# Designing a minibinder against a DUF1854 domain-containing protein

The binder covers a patch of the DUF1854 domain-containing protein where a short, largely nonpolar helix lies beside an exposed strand, with charged residues around the rim. The binder, 66 residues long, meets this surface with its own strands.

Target sequence: MTRSDWIEHRRPDGELVGWLEPDGDGFHVVDLLGRRHTSAPVDYAEAERALEELGIGYLADRYSLQLEDGTERRVRISEVSLEGVVVLADDFGTAAVIGANPDSYELPFPAPAELRSLDAASLPRDLLP

Starting binder sequence: QLTIKIKNLRKIDGDDQYKADVILIDKDGNEKYYKGPFARLLEPDGTLFIFIRLDDKYKIFWARIN

This is the structural model for those sequences.
Amino acid sequence: MTRSDWIEHRRPDGELVGWLEPDGDGFHVVDLLGRRHTSAPVDYAEAERALEELGIGYLADRYSLQLEDGTERRVRISEVSLEGVVVLADDFGTAAVIGANPDSYELPFPAPAELRSLDAASLPRDLLP
Amino acid sequence: QLTIKIKNLRKIDGDDQYKADVILIDKDGNEKYYKGPFARLLEPDGTLFIFIRLDDKYKIFWARIN
Repeated sequence: MTRSDWIEHRRPDGELVGWLEPDGDGFHVVDLLGRRHTSAPVDYAEAERALEELGIGYLADRYSLQLEDGTERRVRISEVSLEGVVVLADDFGTAAVIGANPDSYELPFPAPAELRSLDAASLPRDLLP
Repeated sequence: QLTIKIKNLRKIDGDDQYKADVILIDKDGNEKYYKGPFARLLEPDGTLFIFIRLDDKYKIFWARIN
């Protein structure tokens, strides 16, 4: 998978919301974590609509990170870029607290499957063809 | 401890999506000023998430709003 083919999509206000990844005559929907939200390509207008509906608010979700020893840690996203994803431990009410020094985990881009949104289980399914 | 001052909060397209001017103040009184970062409010607990975008990078801050 090469990112050189990705087409940036921005909301009308200019805010980057993700990418369209060409596949034949259609596109996959790729979010800011680099995750594909389509199992089969969709047309251009549908891909744009899906990215705009997705927005960037999911970056503020609660996440679970599965560690190498098989345990899971609650985390929140602190930074995301094409170079990687930084998450901070969030043992409910402790991450993001000023003065706290939560554990930090540096993850690759695209974000690995071990990082899963705990809030995404209730998301609409219109992003899955 | 991080104090967040919010100015010029305005709604943009979509639910719970905003822009604001934000001043972050650390425990020593040092200030960082951000003009127009994207923000999302989580109403039940009053947590504000602030998305500061620099080129292709998003940094996310969150703190409780007083």

All structures and binding outcomes here are computational estimates, and none has been measured. Each round edits the current lead, which at first is the starting binder.

## Round 1: Trp62Ile

Binder Trp62, on strand 5, rests against target Arg76, Leu88 and Ala95 and hydrogen-bonds to the Ala95 backbone. According to the structural model, Trp62Ile leaves binding about the same. Isoleucine makes no lasting contact, which suggests that the tryptophan's contacts add little overall. The edit is not kept.

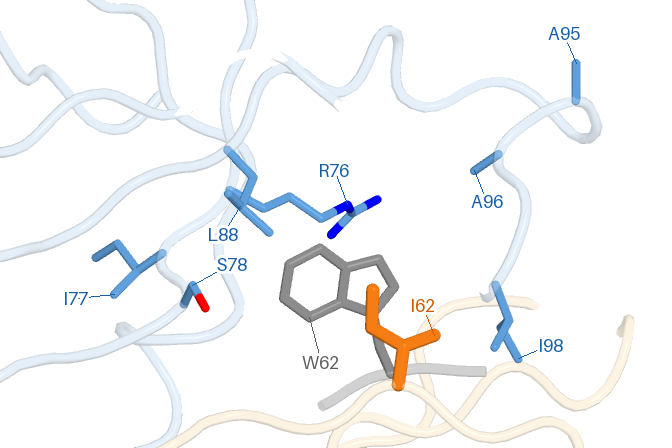
Trp62Ile near target Arg76, Leu88 and Ala95, with the old side chain gray, the new one orange and target residues blue. These views use one predicted model apiece and draw its polar contacts as dashes; some don't hold up in repeat predictions, and the text doesn't count them.

## Round 2: Tyr58Met, Lys59Ser, Ile60Leu, Trp62Leu

On strand 5, binder Tyr58 and Ile60 pair backbones with target Val80 and Ser78 and cover nonpolar residues, including target Leu59. Binder Lys59 touches target Glu79, and binder Trp62 reaches target Ala95. Predicted binding after these edits is weaker, and they are dropped. The binder cannot be placed reliably. Disturbed packing along the paired strand is plausible, but no single edit can be blamed.

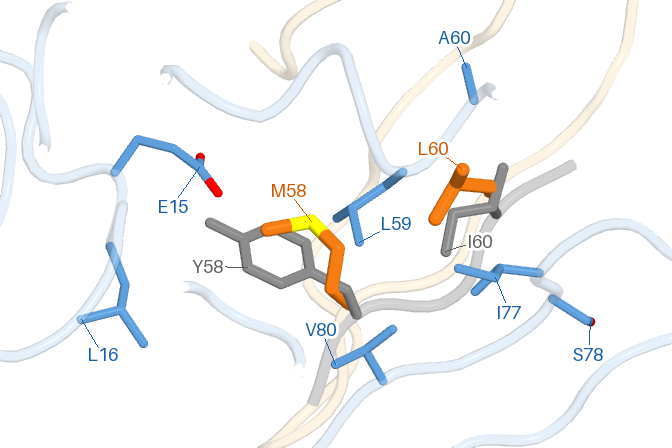
Tyr58Met and Ile60Leu near target Leu59, Ile77, Ser78 and Val80.

## Round 3: Phe49Arg

Binder Phe49, on strand 4, lies against target Ala60 and Arg76. Phe49Arg, compared with the current lead, is predicted to reduce affinity and is discarded. No dependable bound arrangement emerges. The edit probably sacrifices nonpolar packing while bringing a positive charge near target Arg76.

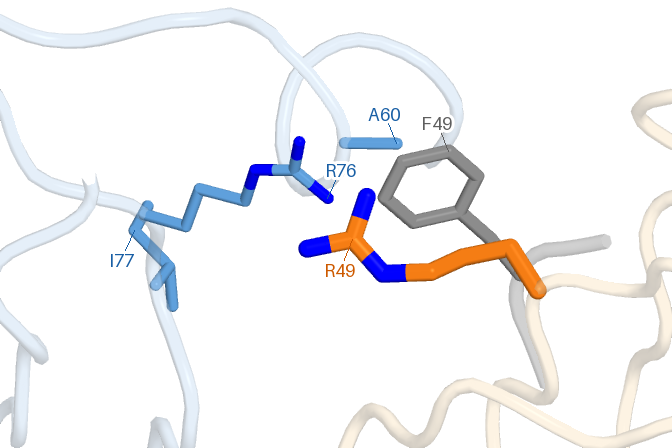
Phe49Arg beside target Ala60, Arg76 and Ile77.

## Round 4: Lys19Arg

Binder Lys19, on strand 2, forms a salt bridge with target Glu15. According to the model, Lys19Arg greatly increases binding. Arginine bridges both Asp13 and Glu15 of the target, although binder Tyr58 loses its hydrogen bond to the latter. The broad guanidinium group probably spans the two acids better than lysine's single amine. This design becomes the current lead.

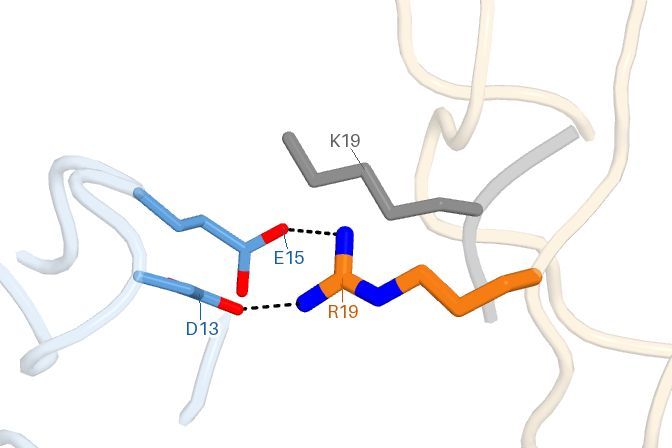
Lys19Arg with target Asp13 and Glu15.

## Round 5: Trp62Pro

In the current lead, binder Trp62 touches target Arg76, Leu88, Ala95 and Ala96. Computed binding after Trp62Pro is stronger, and the edit is carried forward. Proline touches only target Arg76 and Ala95, so the contacts do not readily explain the gain. Its compact ring may hold the backbone in a favorable shape.

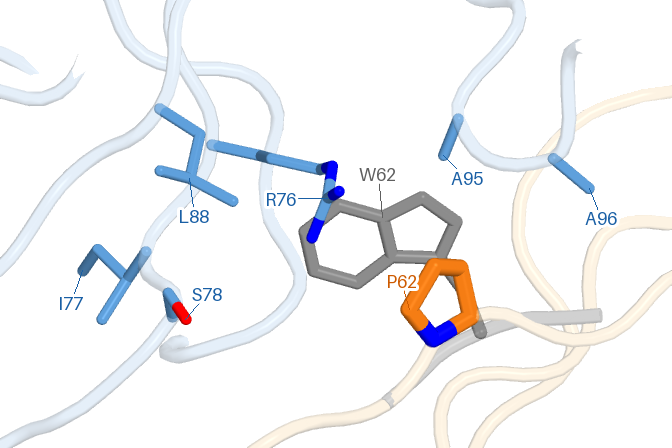
Trp62Pro near target Arg76, Leu88, Ala95 and Ala96.

## Round 6: Thr47Ile

Binder Thr47, on strand 4, has no consistent contact with the target. Thr47Ile is predicted to roughly preserve affinity. Isoleucine reaches target Ala95, but this peripheral contact seems too small to matter. The current lead stays.

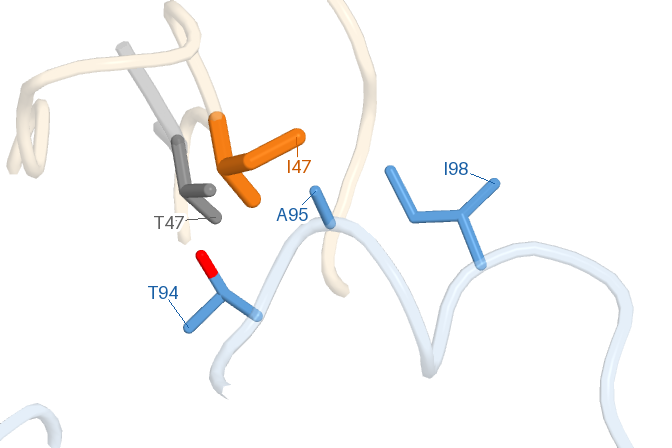
Thr47Ile near target Thr94, Ala95 and Ile98.

## Round 7: Phe38Tyr, Leu42Phe, Phe51Asp, Ile60Arg

Binder Phe38 and Phe51, on strands 3 and 4, cover the target helix around Ile56 and Gly57. Binder Leu42 grazes target Ala60 and Arg62, while binder Ile60 sits against target Leu59 and Ile77. In the model, these edits sharply decrease binding, and they are dropped. No reliable complex is found. Placing the charges of binder Asp51 and Arg60 on a nonpolar surface is a likely cause, though neither is tested alone.

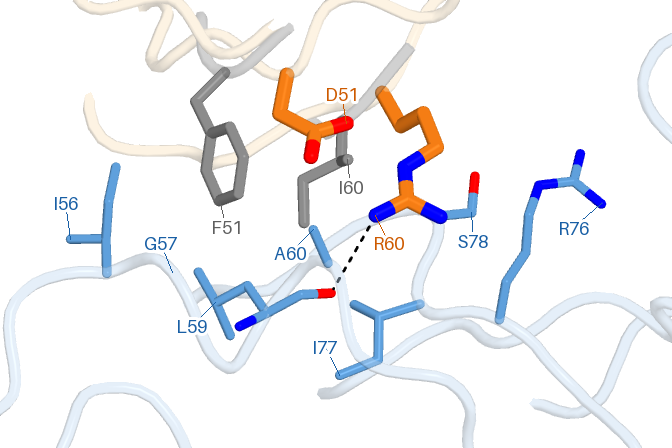
Ile60Arg and Phe51Asp near target Ile56, Leu59, Ala60 and Ile77.

## Round 8: Arg40Ala, Phe51Ile, Lys57Arg, Tyr58Trp

Binder Arg40, on strand 3, hydrogen-bonds to the backbone of target Gly57 and pairs with target Asp61. Binder Phe51 covers the helix, and binder Lys57 pairs with target Glu79. Binder Tyr58 sits among target Leu32, Ile56 and Val80 and hydrogen-bonds to the backbone of target Leu16. Predicted binding after these edits is much weaker, so none is kept.

The binder shifts. Its Ile51, Arg57 and Trp58 still engage the target, but its Ala40 does not, and the hydrogen bond to target Leu16 and the salt bridges of binder Arg19 disappear. Losing these polar anchors may explain the result, although the edits cannot be separated.

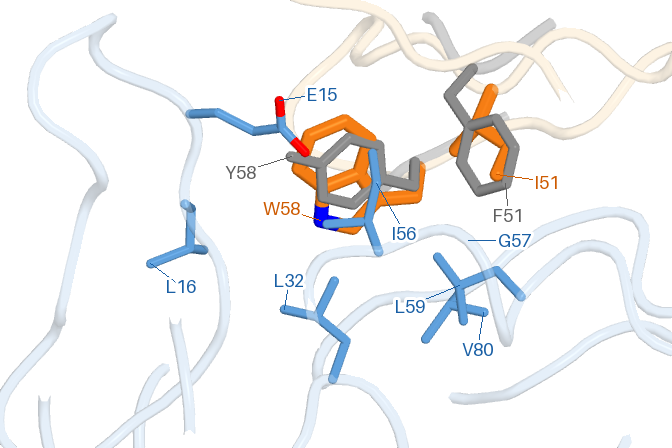
Tyr58Trp and Phe51Ile near target Leu16, Leu32, Ile56 and Val80.

## Round 9: Arg19Asn

Binder Arg19 bridges target Asp13 and Glu15. Arg19Asn, compared with the current lead, is predicted to reduce affinity greatly. Asparagine holds neither acid, and the binder moves, losing its Phe38 contacts with the helix. A short, neutral side chain apparently cannot secure this edge. Arginine stays.

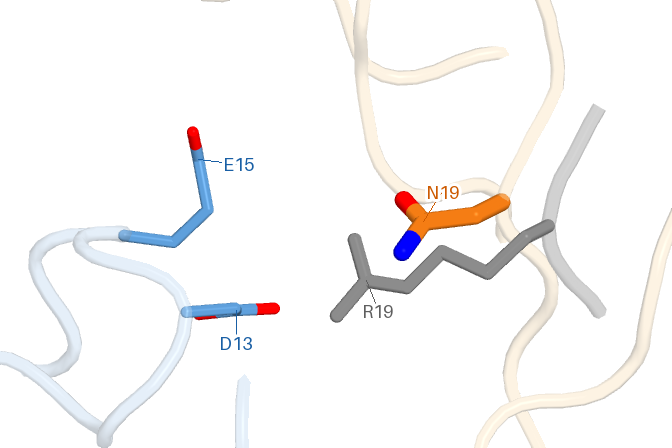
Arg19Asn with target Asp13 and Glu15.

## Round 10: Lys59Arg

Binder Lys59 leans on target Glu79. According to the model, Lys59Arg leaves binding essentially unaffected. Arginine makes the same contact, so the two long, positive side chains appear interchangeable here. The current lead is unchanged.

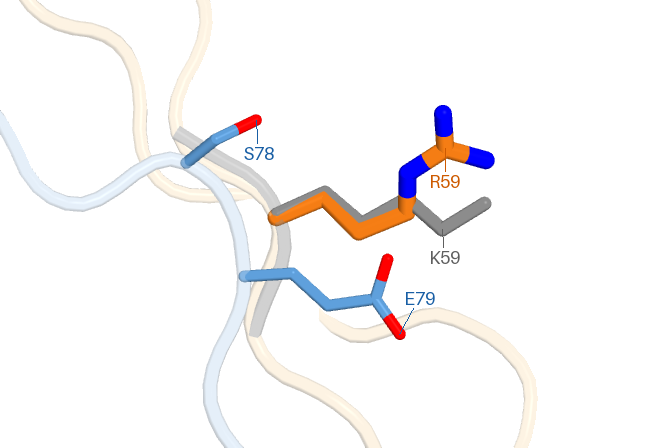
Lys59Arg beside target Ser78 and Glu79.

## Round 11: Asp45Ile

Binder Asp45 sits in a loop with no stable target contact. Modelled binding after Asp45Ile is about the same. Isoleucine meets target Phe92, but this outlying contact apparently adds little, and the edit is not kept.

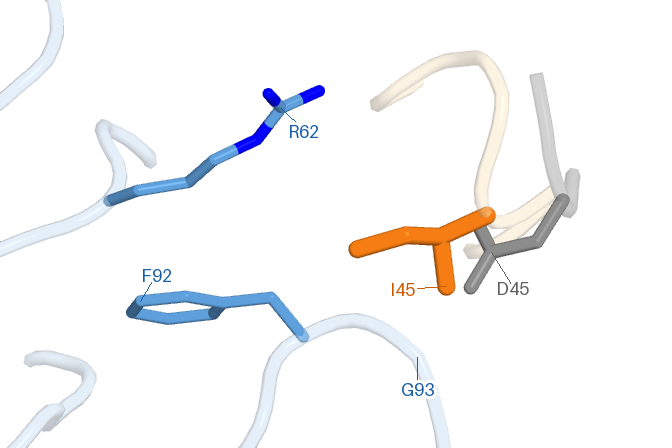
Asp45Ile near target Arg62, Phe92 and Gly93.

## Round 12: Gly14Asp, Leu42Asp, Leu54Asp, Lys59Arg

Binder Gly14, in a loop, and Leu54, on strand 4, make no lasting target contact. Binder Leu42, on strand 3, brushes target Ala60 and Arg62, and binder Lys59 touches target Glu79. Together the edits are predicted to enhance affinity, and all four enter the current lead.

Binder Asp42 forms a salt bridge with target Arg76, and binder Arg40 gains a hydrogen bond to the backbone of target Ala60. The other new aspartates stay out of contact, and binder Arg59 keeps the lysine's partner. The new salt bridge is a plausible source of the gain, but no variant isolates it.

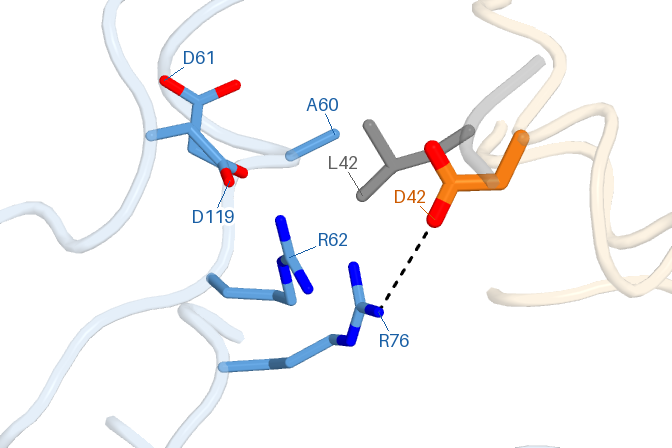
Leu42Asp near target Ala60, Asp61, Arg62 and Arg76.

## Round 13: Arg19Tyr, Arg53Asp, Tyr58Phe, Arg64His

Binder Arg19 now pairs with target Glu15, and binder Arg53, on strand 4, hydrogen-bonds to the backbone of target Asp13 and Gly14. Binder Tyr58 bonds to the backbone of target Leu16, and binder Arg64 touches target Ala96. According to the model, the edits decrease binding, and they are dropped.

The salt bridge and those hydrogen bonds vanish, binder His64 makes no contact, and binder Asp53 lies near the like charge of target Glu15. Binder Phe58 retains the ring's packing. A poorer match to the acidic loop is the likely combined cause.

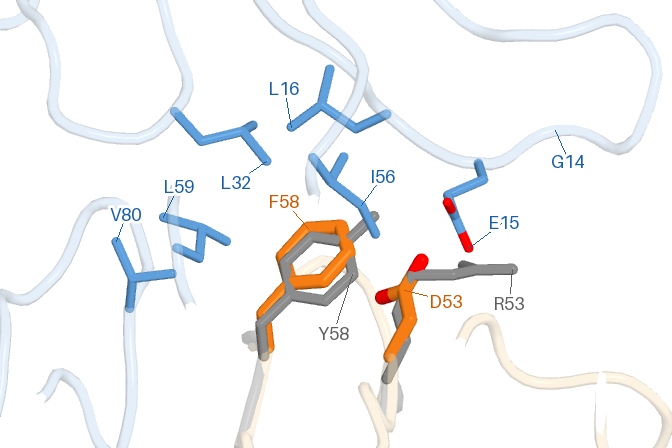
Tyr58Phe and Arg53Asp near target Gly14, Glu15, Leu16 and Val80.

## Round 14: Asp42Phe, Arg53Ala, Lys57Leu, Arg59Met

Binder Asp42 pairs with target Arg76, binder Arg53 holds the acidic loop, and binder Lys57 and Arg59 contact target Glu79. Computed binding after these edits is weaker, so the current lead stays. Binder Phe42 touches target Arg62 and binder Leu57 touches target Ser81, while the methionine only skims the target and the alanine loses contact. Nonpolar contacts probably fail to replace the lost salt bridges and hydrogen bonds, though each edit's share is unknown.

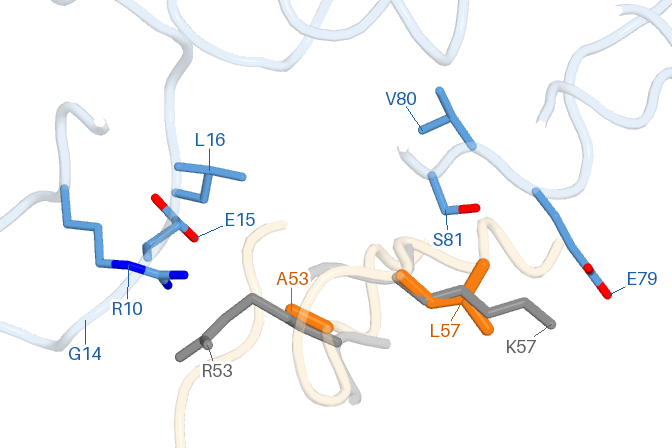
Lys57Leu and Arg53Ala near target Arg10, Glu15, Glu79 and Ser81.

## Round 15: Phe49Gly

Binder Phe49 still rests on target Ala60 and Arg76. Phe49Gly is predicted to reduce affinity greatly and is discarded. Glycine makes no contact, and binder Asp42 loses its salt bridge to target Arg76. Since arginine also fares poorly here, the ring probably supplies important packing. Glycine may also loosen the strand.

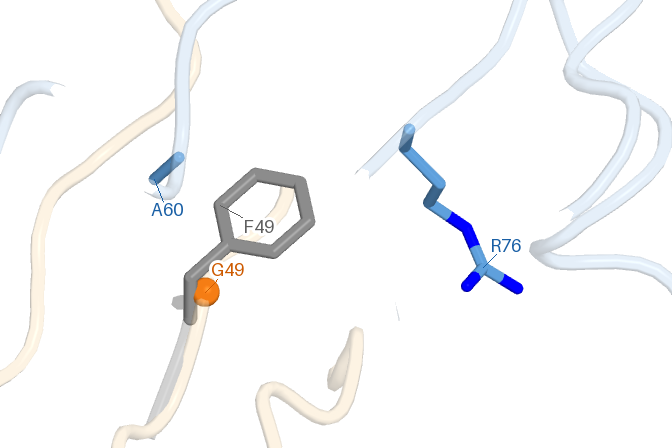
Phe49Gly beside target Ala60 and Arg76.

## Round 16: Pro62Tyr

Binder Pro62 touches target Ala95. According to the model, Pro62Tyr decreases binding, and proline stays. Tyrosine touches the same residue, so contacts do not explain the difference. Proline's advantage over both tryptophan and tyrosine, with isoleucine merely matching tryptophan, may reflect backbone shape.

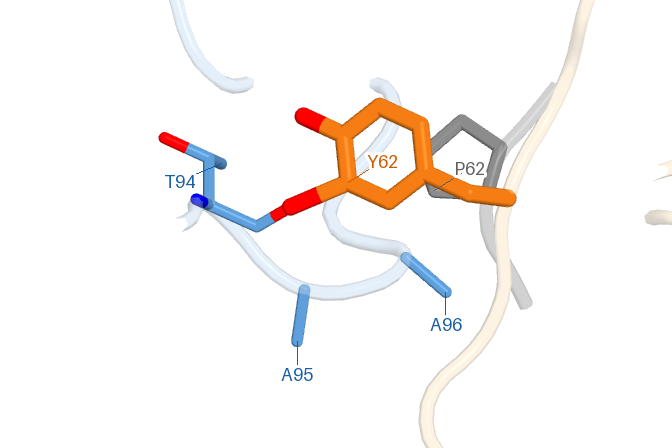
Pro62Tyr near target Thr94, Ala95 and Ala96.

## The resulting design

The best design comes from round 12 and carries Gly14Asp, Lys19Arg, Leu42Asp, Leu54Asp, Lys59Arg and Trp62Pro. Its predicted binding is far stronger than the starting binder's, and its interface is modelled with confidence.

Final binder sequence: QLTIKIKNLRKIDDDDQYRADVILIDKDGNEKYYKGPFARLDEPDGTLFIFIRDDDKYRIFPARIN

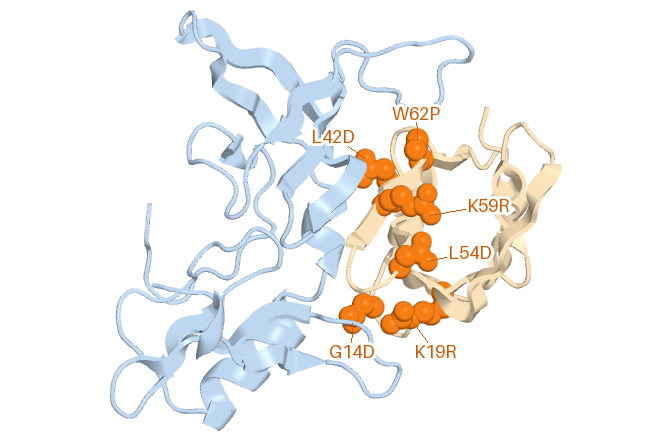
The whole final complex, with the target pale blue, the binder pale orange and side chains that differ from the start as orange spheres.

## What this target wants from a binder

The predictions favor a nonpolar center. Binder Phe38, Phe49 and Phe51 cover the target helix, while binder Tyr58 and Ile60 add packing and pair backbones with the target strand. Of these, only Phe49 is tested alone.

At the rim, they favor arginine at binder position 19, facing the target's acidic loop, and proline at binder position 62. Grouped edits give more tentative support to binder Arg40, Asp42 and Lys57, opposite target Asp61, Arg76 and Glu79 respectively, and to binder Arg53 as a hydrogen-bond donor to the loop. Binder position 59 accepts lysine or arginine, and isoleucine at binder position 45 or 47 brings no clear predicted benefit.

The predictions argue against putting charges in the nonpolar center, removing the ring at binder position 49, or replacing the rim's charged side chains with neutral ones.